# Mutations in a minibinder against a HigA2-like protein

Our target is a HigA2-like helix-turn-helix domain-containing protein from Mycobacteriales.

Target sequence: MVAPEEISKEPKVSAKDRSGNVWDFLSDTPGEAENLRLRSQLLLHINEHLDEFGWSQKVAGEKLDLTQPRVSDLVNGKISKFSLDALVNIGVKVGVHMKVYNEKGALL

Starting binder: SNYANFRIMEEFYRAVRDMIDRVESGEANVLRGEAQLIRSKGGRTRPVKLIVVVFRDGDEIRVILRFDGRLFIMSLRAFETLLERILEVLKSLQ

Backbone model:
Amino acid sequence: MVAPEEISKEPKVSAKDRSGNVWDFLSDTPGEAENLRLRSQLLLHINEHLDEFGWSQKVAGEKLDLTQPRVSDLVNGKISKFSLDALVNIGVKVGVHMKVYNEKGALL
Amino acid sequence: SNYANFRIMEEFYRAVRDMIDRVESGEANVLRGEAQLIRSKGGRTRPVKLIVVVFRDGDEIRVILRFDGRLFIMSLRAFETLLERILEVLKSLQ
Repeated sequence: MVAPEEISKEPKVSAKDRSGNVWDFLSDTPGEAENLRLRSQLLLHINEHLDEFGWSQKVAGEKLDLTQPRVSDLVNGKISKFSLDALVNIGVKVGVHMKVYNEKGALL
Repeated sequence: SNYANFRIMEEFYRAVRDMIDRVESGEANVLRGEAQLIRSKGGRTRPVKLIVVVFRDGDEIRVILRFDGRLFIMSLRAFETLLERILEVLKSLQ
């Protein structure tokens, strides 16, 4: 029996309403948070480019060398199924590239 | 424990709608909600946490979902479509 942890009426809402760093909500360490942030940026921009191309998922699979289930995961935003390496490789195929900057904004 | 999950999903929908409204209005920039569902498999039950984060990302509002080891990120429009499907399922169970 699950303890009466208030499964009952309303989800808990945590007020981090002044912070812009959503990735800390979802991560145990700063490294995990940064990884998730980078993967999220790549996935969202890849999907913007795919939307502009107007490909069916079958055509996208052919262009990206991905199975149809893999394309479905991508377009549905299932980010837990994609490593940073995978998203970098997919990004190149649709014209999405990452650049590296130091904390002061200088391109390295 | 379909009944317990159904009630949790009703409350979840209402809470998430409120979160979206508050982020859209600018009352908050980031809101996190969670619920605990019961997963039954093979006669065993265990808690599974559902987490939703609604946040403003530049000019856009985005949603992150975490459920049962899976993580999703989507646009507000995509998430609203998902919510409508959830409502349809909940209504069909009545």

Every effect on binding that we discuss, like every structure, is computed rather than measured.

## Arginine in place of Val30, glutamate in place of Ile73

We begin on the binder's strands. Val30 grazes target Lys16, Asp17 and Val22, while Ile73 nestles against target Trp23, Ser40, Leu44 and Ile79 and pairs its backbone with Gly77.

This mutant is predicted to weaken binding greatly, so the start remains our working design. No reliable complex emerges. Burying a charge in the greasy site around Ile73 is a likely cause, though Arg30 may contribute.

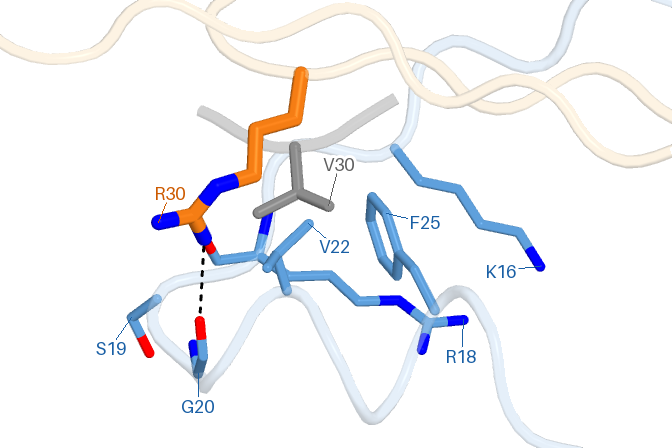
Arginine in place of Val30 near target Lys16, Val22 and Phe25, with the old side chain gray, the new one orange and target residues blue. In every panel, a dashed line is a polar contact in that particular model; the text follows the consensus of the predictions, so the two can differ.

## Alanine in place of Leu71

Leu71, on the binder's fourth strand, rests against target Leu36 and Ile79, and its backbone hydrogen-bonds with Ile79 and Ser80.

The calculation disfavors alanine, and we keep leucine. The binder cannot be placed with confidence. Since alanine offers the same backbone groups, the missing hydrophobic bulk is probably responsible.

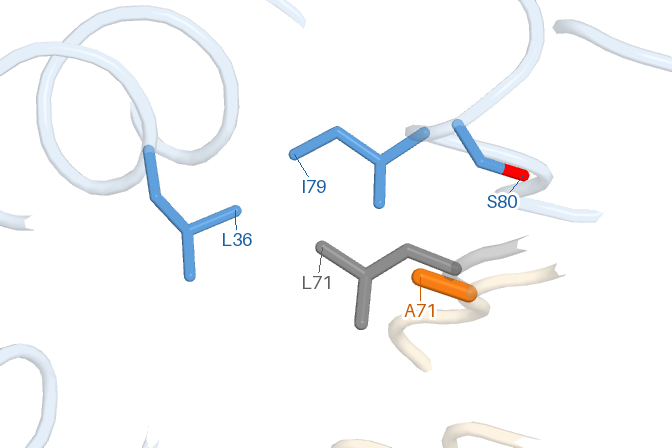
Alanine in place of Leu71, beside target Leu36, Ile79 and Ser80.

## Leucine in place of Val30, aspartate in place of Leu71

Now the binder's lightly engaged Val30 grows, and Leu71, next to target Leu36 and Ile79, becomes acidic.

The pair scores below the working design and is dropped. Its placement is uncertain, but a carboxylate presumably suits that nonpolar patch poorly. We cannot separate out the effect of Leu30.

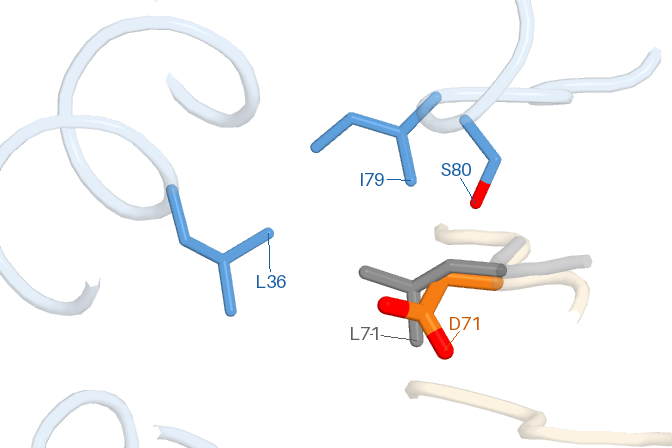
Aspartate in place of Leu71, beside target Leu36, Ile79 and Ser80.

## Lysine in place of Arg32

On the binder's first strand, Arg32 pairs its backbone with target Ser14 and leans on Phe25.

Lysine is predicted to be neutral, so arginine stays. Both interactions survive, suggesting that either long, basic side chain can cover the ring.

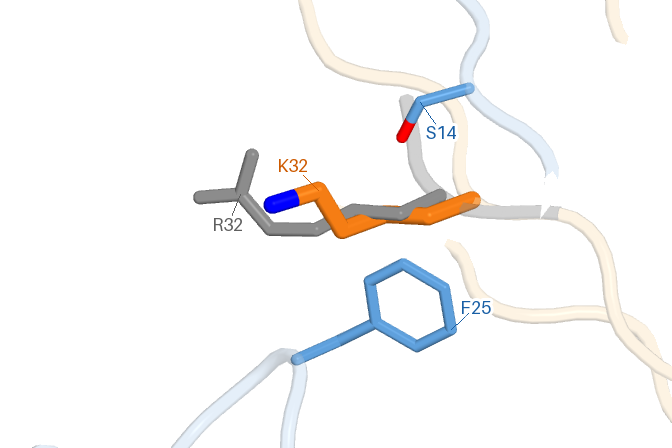
Lysine in place of Arg32, with target Ser14 and Phe25.

## Asparagine in place of Arg14, alanine in place of Leu71

Arg14, in the binder's first helix, has no lasting target contact, whereas Leu71 lies against target Leu36 and Ile79.

This combination is predicted to be deleterious, and we leave it. There is no dependable complex to inspect, just as with Ala71 alone, which is probably explanation enough.

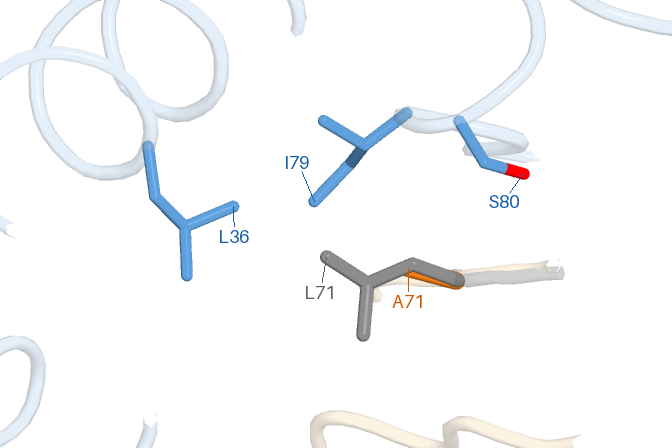
Alanine in place of Leu71, near target Leu36, Ile79 and Ser80.

## Aspartate in place of Arg70

Arg70, on the binder's fourth strand, lies along target Lys78, bringing positive charges together.

Reversing the charge is predicted to strengthen binding greatly, and this mutant becomes the working design. Asp70 still touches the lysine and now forms a salt bridge with it. The likely reason for the gain is that repulsion has become attraction, right beside the hydrophobic contacts of binder Leu71.

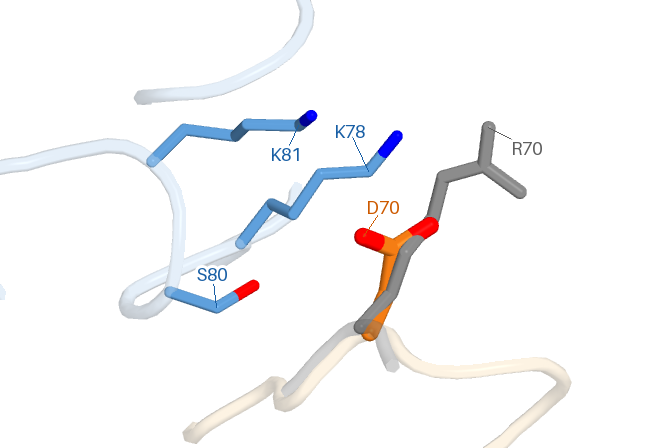
Aspartate in place of Arg70, with target Lys78, Ser80 and Lys81.

## Lysine in place of Arg22, isoleucine in place of Val30

Arg22, in the binder's first helix, brushes target Val13. In this working design, binder Val30 touches target Lys16 and pairs with its backbone.

The mutant scores about level, and neither mutation is kept. Lys22 finds no regular partner, while Ile30 retains the backbone hydrogen bond, which may be what counts here.

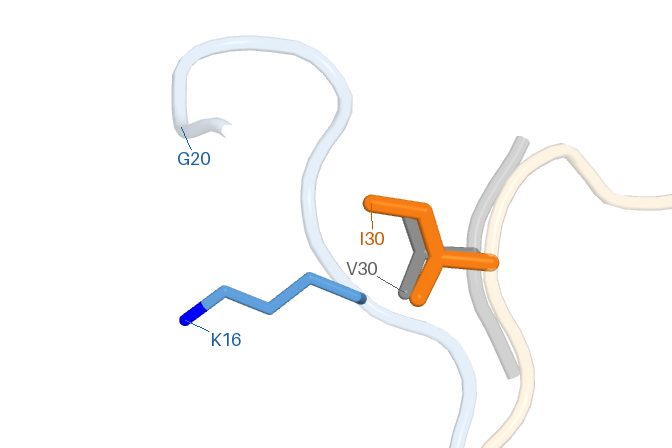
Isoleucine in place of Val30, near target Lys16 and Gly20.

## Aspartate in place of Glu11 and Glu34, asparagine in place of Gln36

Three binder side chains get shorter. Helical Glu11 skims target Lys9, Glu10 and Pro11. On the first strand, Glu34 pairs with the backbone of target Lys12, and Gln36 hydrogen-bonds to target Glu6.

Predicted binding hardly changes, and the working design stands. Asp11 and Asp34 have little or no contact, and Asn36 lets go of the target, so the original interactions seem dispensable in this setting.

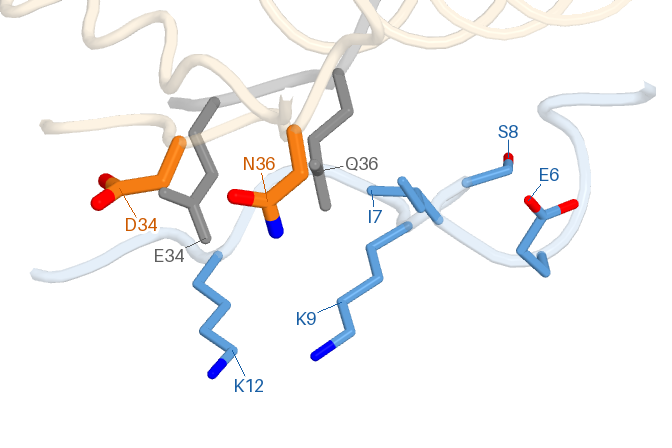
Asparagine in place of Gln36 and aspartate in place of Glu34, near target Glu6 and Lys12.

## Lysine in place of Ala78

Ala78 sits in the binder's second helix, without a consistent target contact.

The calculation is indifferent, so we keep alanine. The new lysine does form a salt bridge with target Asp51, but the cost of shedding water and ordering a flexible side chain may cancel the attraction.

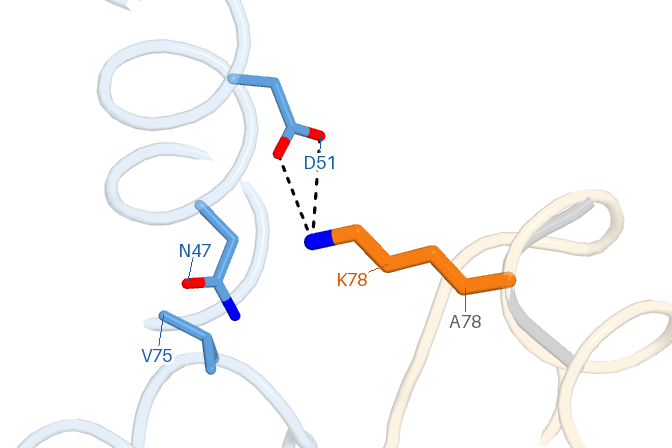
Lysine in place of Ala78, near target Asn47, Asp51 and Val75.

## Alanine in place of Gly33, tyrosine in place of Phe55

Gly33, on the binder's first strand, just reaches target Lys12. Phe55, on the second, covers target Val22 and Trp23.

Together these are predicted to be beneficial, and both join the working design. Ala33 grazes target Lys12 and Val13, and Tyr55 stays against Val22. The binder also shifts: its Asn5 hydrogen-bonds to target Ser8, and its Ile8 meets target Lys9 and Glu10. Alanine may steady the strand, or tyrosine may encourage the new seating, but we cannot tell which.

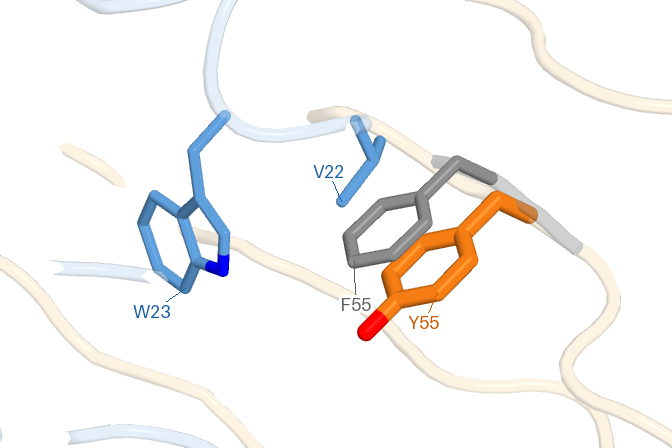
Tyrosine in place of Phe55, with target Val22 and Trp23.

## Tyrosine in place of Thr45, valine in place of Arg62

Thr45, on the binder's second strand, hydrogen-bonds to target Glu6. Arg62, on the third, lies across target Leu44.

The mutant is disfavored by the calculation and set aside. Tyr45 trades the hydrogen bond for contact with target Val2, while Val62 still touches Leu44. Binder Asn5 and Ile8 lose contacts too. Lost polar bonding or lost positive charge could be responsible.

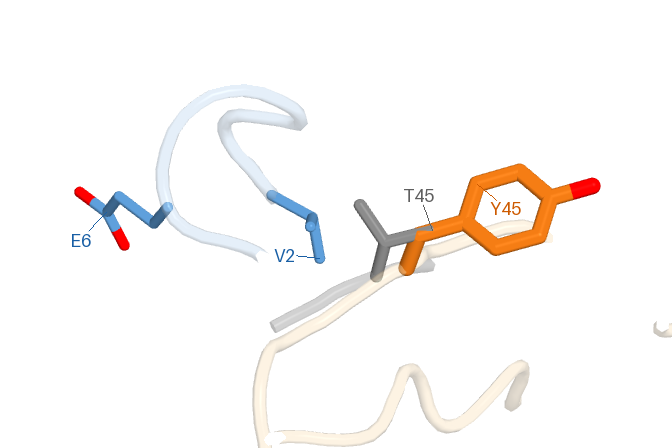
Tyrosine in place of Thr45, with target Val2 and Glu6.

## Tyrosine in place of Leu31

Leu31, on the binder's first strand, sits against target Ala15.

Here the prediction is neutral, and leucine remains. Tyrosine keeps that contact, so there seems to be room for a ring. Binder Asn5 and Ile8 lose the same contacts as in the previous mutant, so those losses probably do not explain its decline.

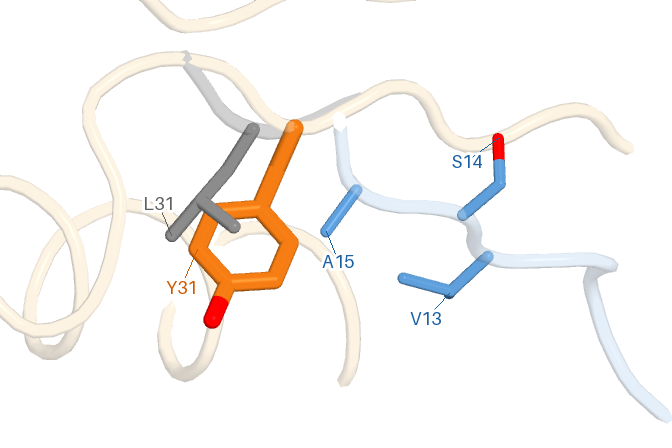
Tyrosine in place of Leu31, alongside target Val13, Ser14 and Ala15.

## Proline in place of Glu11, alanine in place of Glu34, glycine in place of Leu37

Binder Glu11 touches target Pro11, close to the like-charged Glu10. Binder Glu34 pairs with the backbone of target Lys12, and Leu37 brushes target Ser8.

This set is predicted to weaken binding, and we carry none forward. Ala34 preserves the pairing, the proline and glycine make only glancing contacts, and binder Asn5 and Ile8 again loosen. Proline in a helix and glycine in a strand may destabilize the fold, outweighing any relief from repulsion.

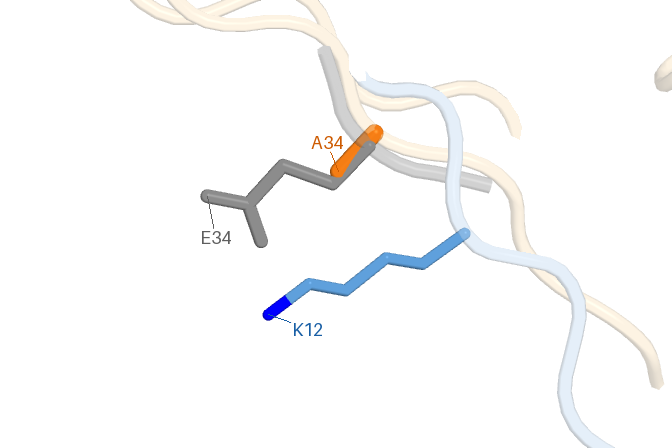
Alanine in place of Glu34, with target Lys12.

## Histidine in place of Ser1

Ser1, at the binder's tip, has no persistent contact with the target.

Histidine scores on a par with the working design and is not adopted. It finds no partner either, which probably explains the indifference, despite some lost packing at binder Ile8 and Ile73.

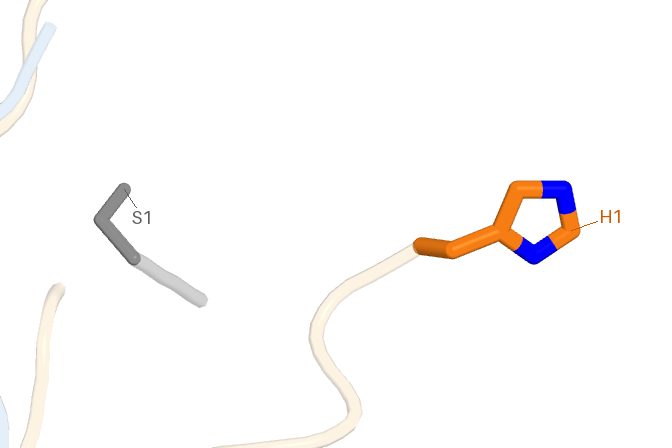
Histidine in place of Ser1, with the old binder overlaid on the new pose and no target residue near enough to draw.

## Lysine in place of Arg7, arginine in place of Glu60, proline in place of Ser75

Arg7, in the binder's first helix, forms a salt bridge with target Glu10. Glu60 and Ser75, on its third and fourth strands, lack regular target partners.

The calculation favors this mutant, and all three mutations enter the working design. Lys7 gives up its bridge, Arg60 forms one with target Glu48, and Pro75 grazes target Leu44. Turning an acid into a base near Glu48 plausibly helps, although no mutant tests that alone.

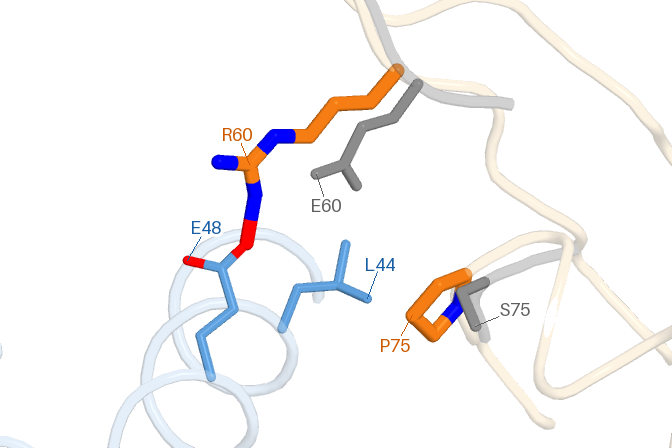
Arginine in place of Glu60 and proline in place of Ser75, with target Leu44 and Glu48.

## Phenylalanine in place of Tyr55, leucine in place of Met74

Binder Tyr55 rests on target Val22, and Met74, on the fourth strand, lightly touches target Leu44 and Asn76.

The pair is predicted to be deleterious and is not kept. Phe55 and Leu74 make much the same contacts, so the local picture explains little, though binder Ala35 loses its contact with target Pro11. The result fits a useful role for Tyr55, but Leu74 could equally be responsible.

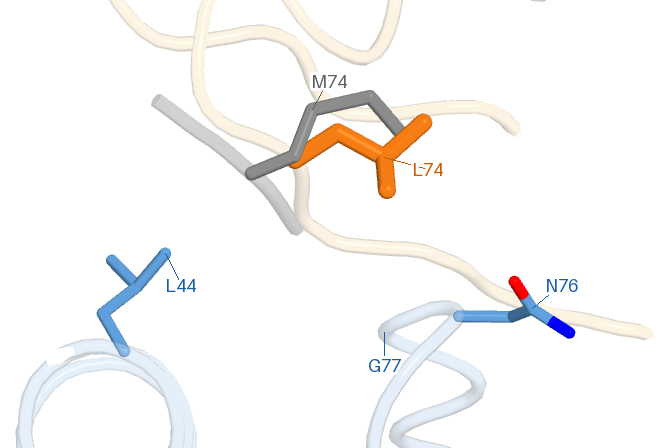
Leucine in place of Met74, near target Leu44, Asn76 and Gly77.

## What this target wants from a binder

The best design overall carries Lys7, Ala33, Tyr55, Arg60, Asp70 and Pro75, and it scores far above the start.

Its sequence: SNYANFKIMEEFYRAVRDMIDRVESGEANVLRAEAQLIRSKGGRTRPVKLIVVVYRDGDRIRVILRFDGDLFIMPLRAFETLLERILEVLKSLQ

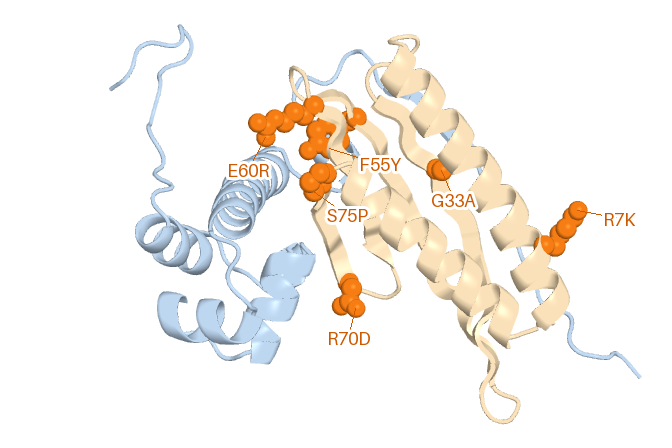
The whole complex, with the target pale blue, the binder pale orange and side chains that differ from the start as orange spheres.

The predictions favor a binder that pairs backbones with two stretches of the target: binder positions 32 and 34 with target Ser14 and Lys12, and positions 71 and 73 with target Ile79, Ser80 and Gly77. Hydrophobic side chains fill in around them. Binder Leu71 has the clearest support, while Ile73 and Ile64 join it around target Trp23, and Phe12 and Met19 cover target Pro11 and Val13.

They also favor complementary charges, above all an acid at binder position 70 facing target Lys78. Arginine at 60, facing target Glu48, and tyrosine at 55, against target Val22, are favored in combination with their accompanying mutations. An added salt bridge does not always help, as binder position 78 shows.

Finally, the predictions argue against arginine at binder position 70 and a small or acidic residue at 71. Less certainly, because these mutations come in groups, they argue against a charge at 73, proline at 11 in the helix and glycine at 37 in the strand.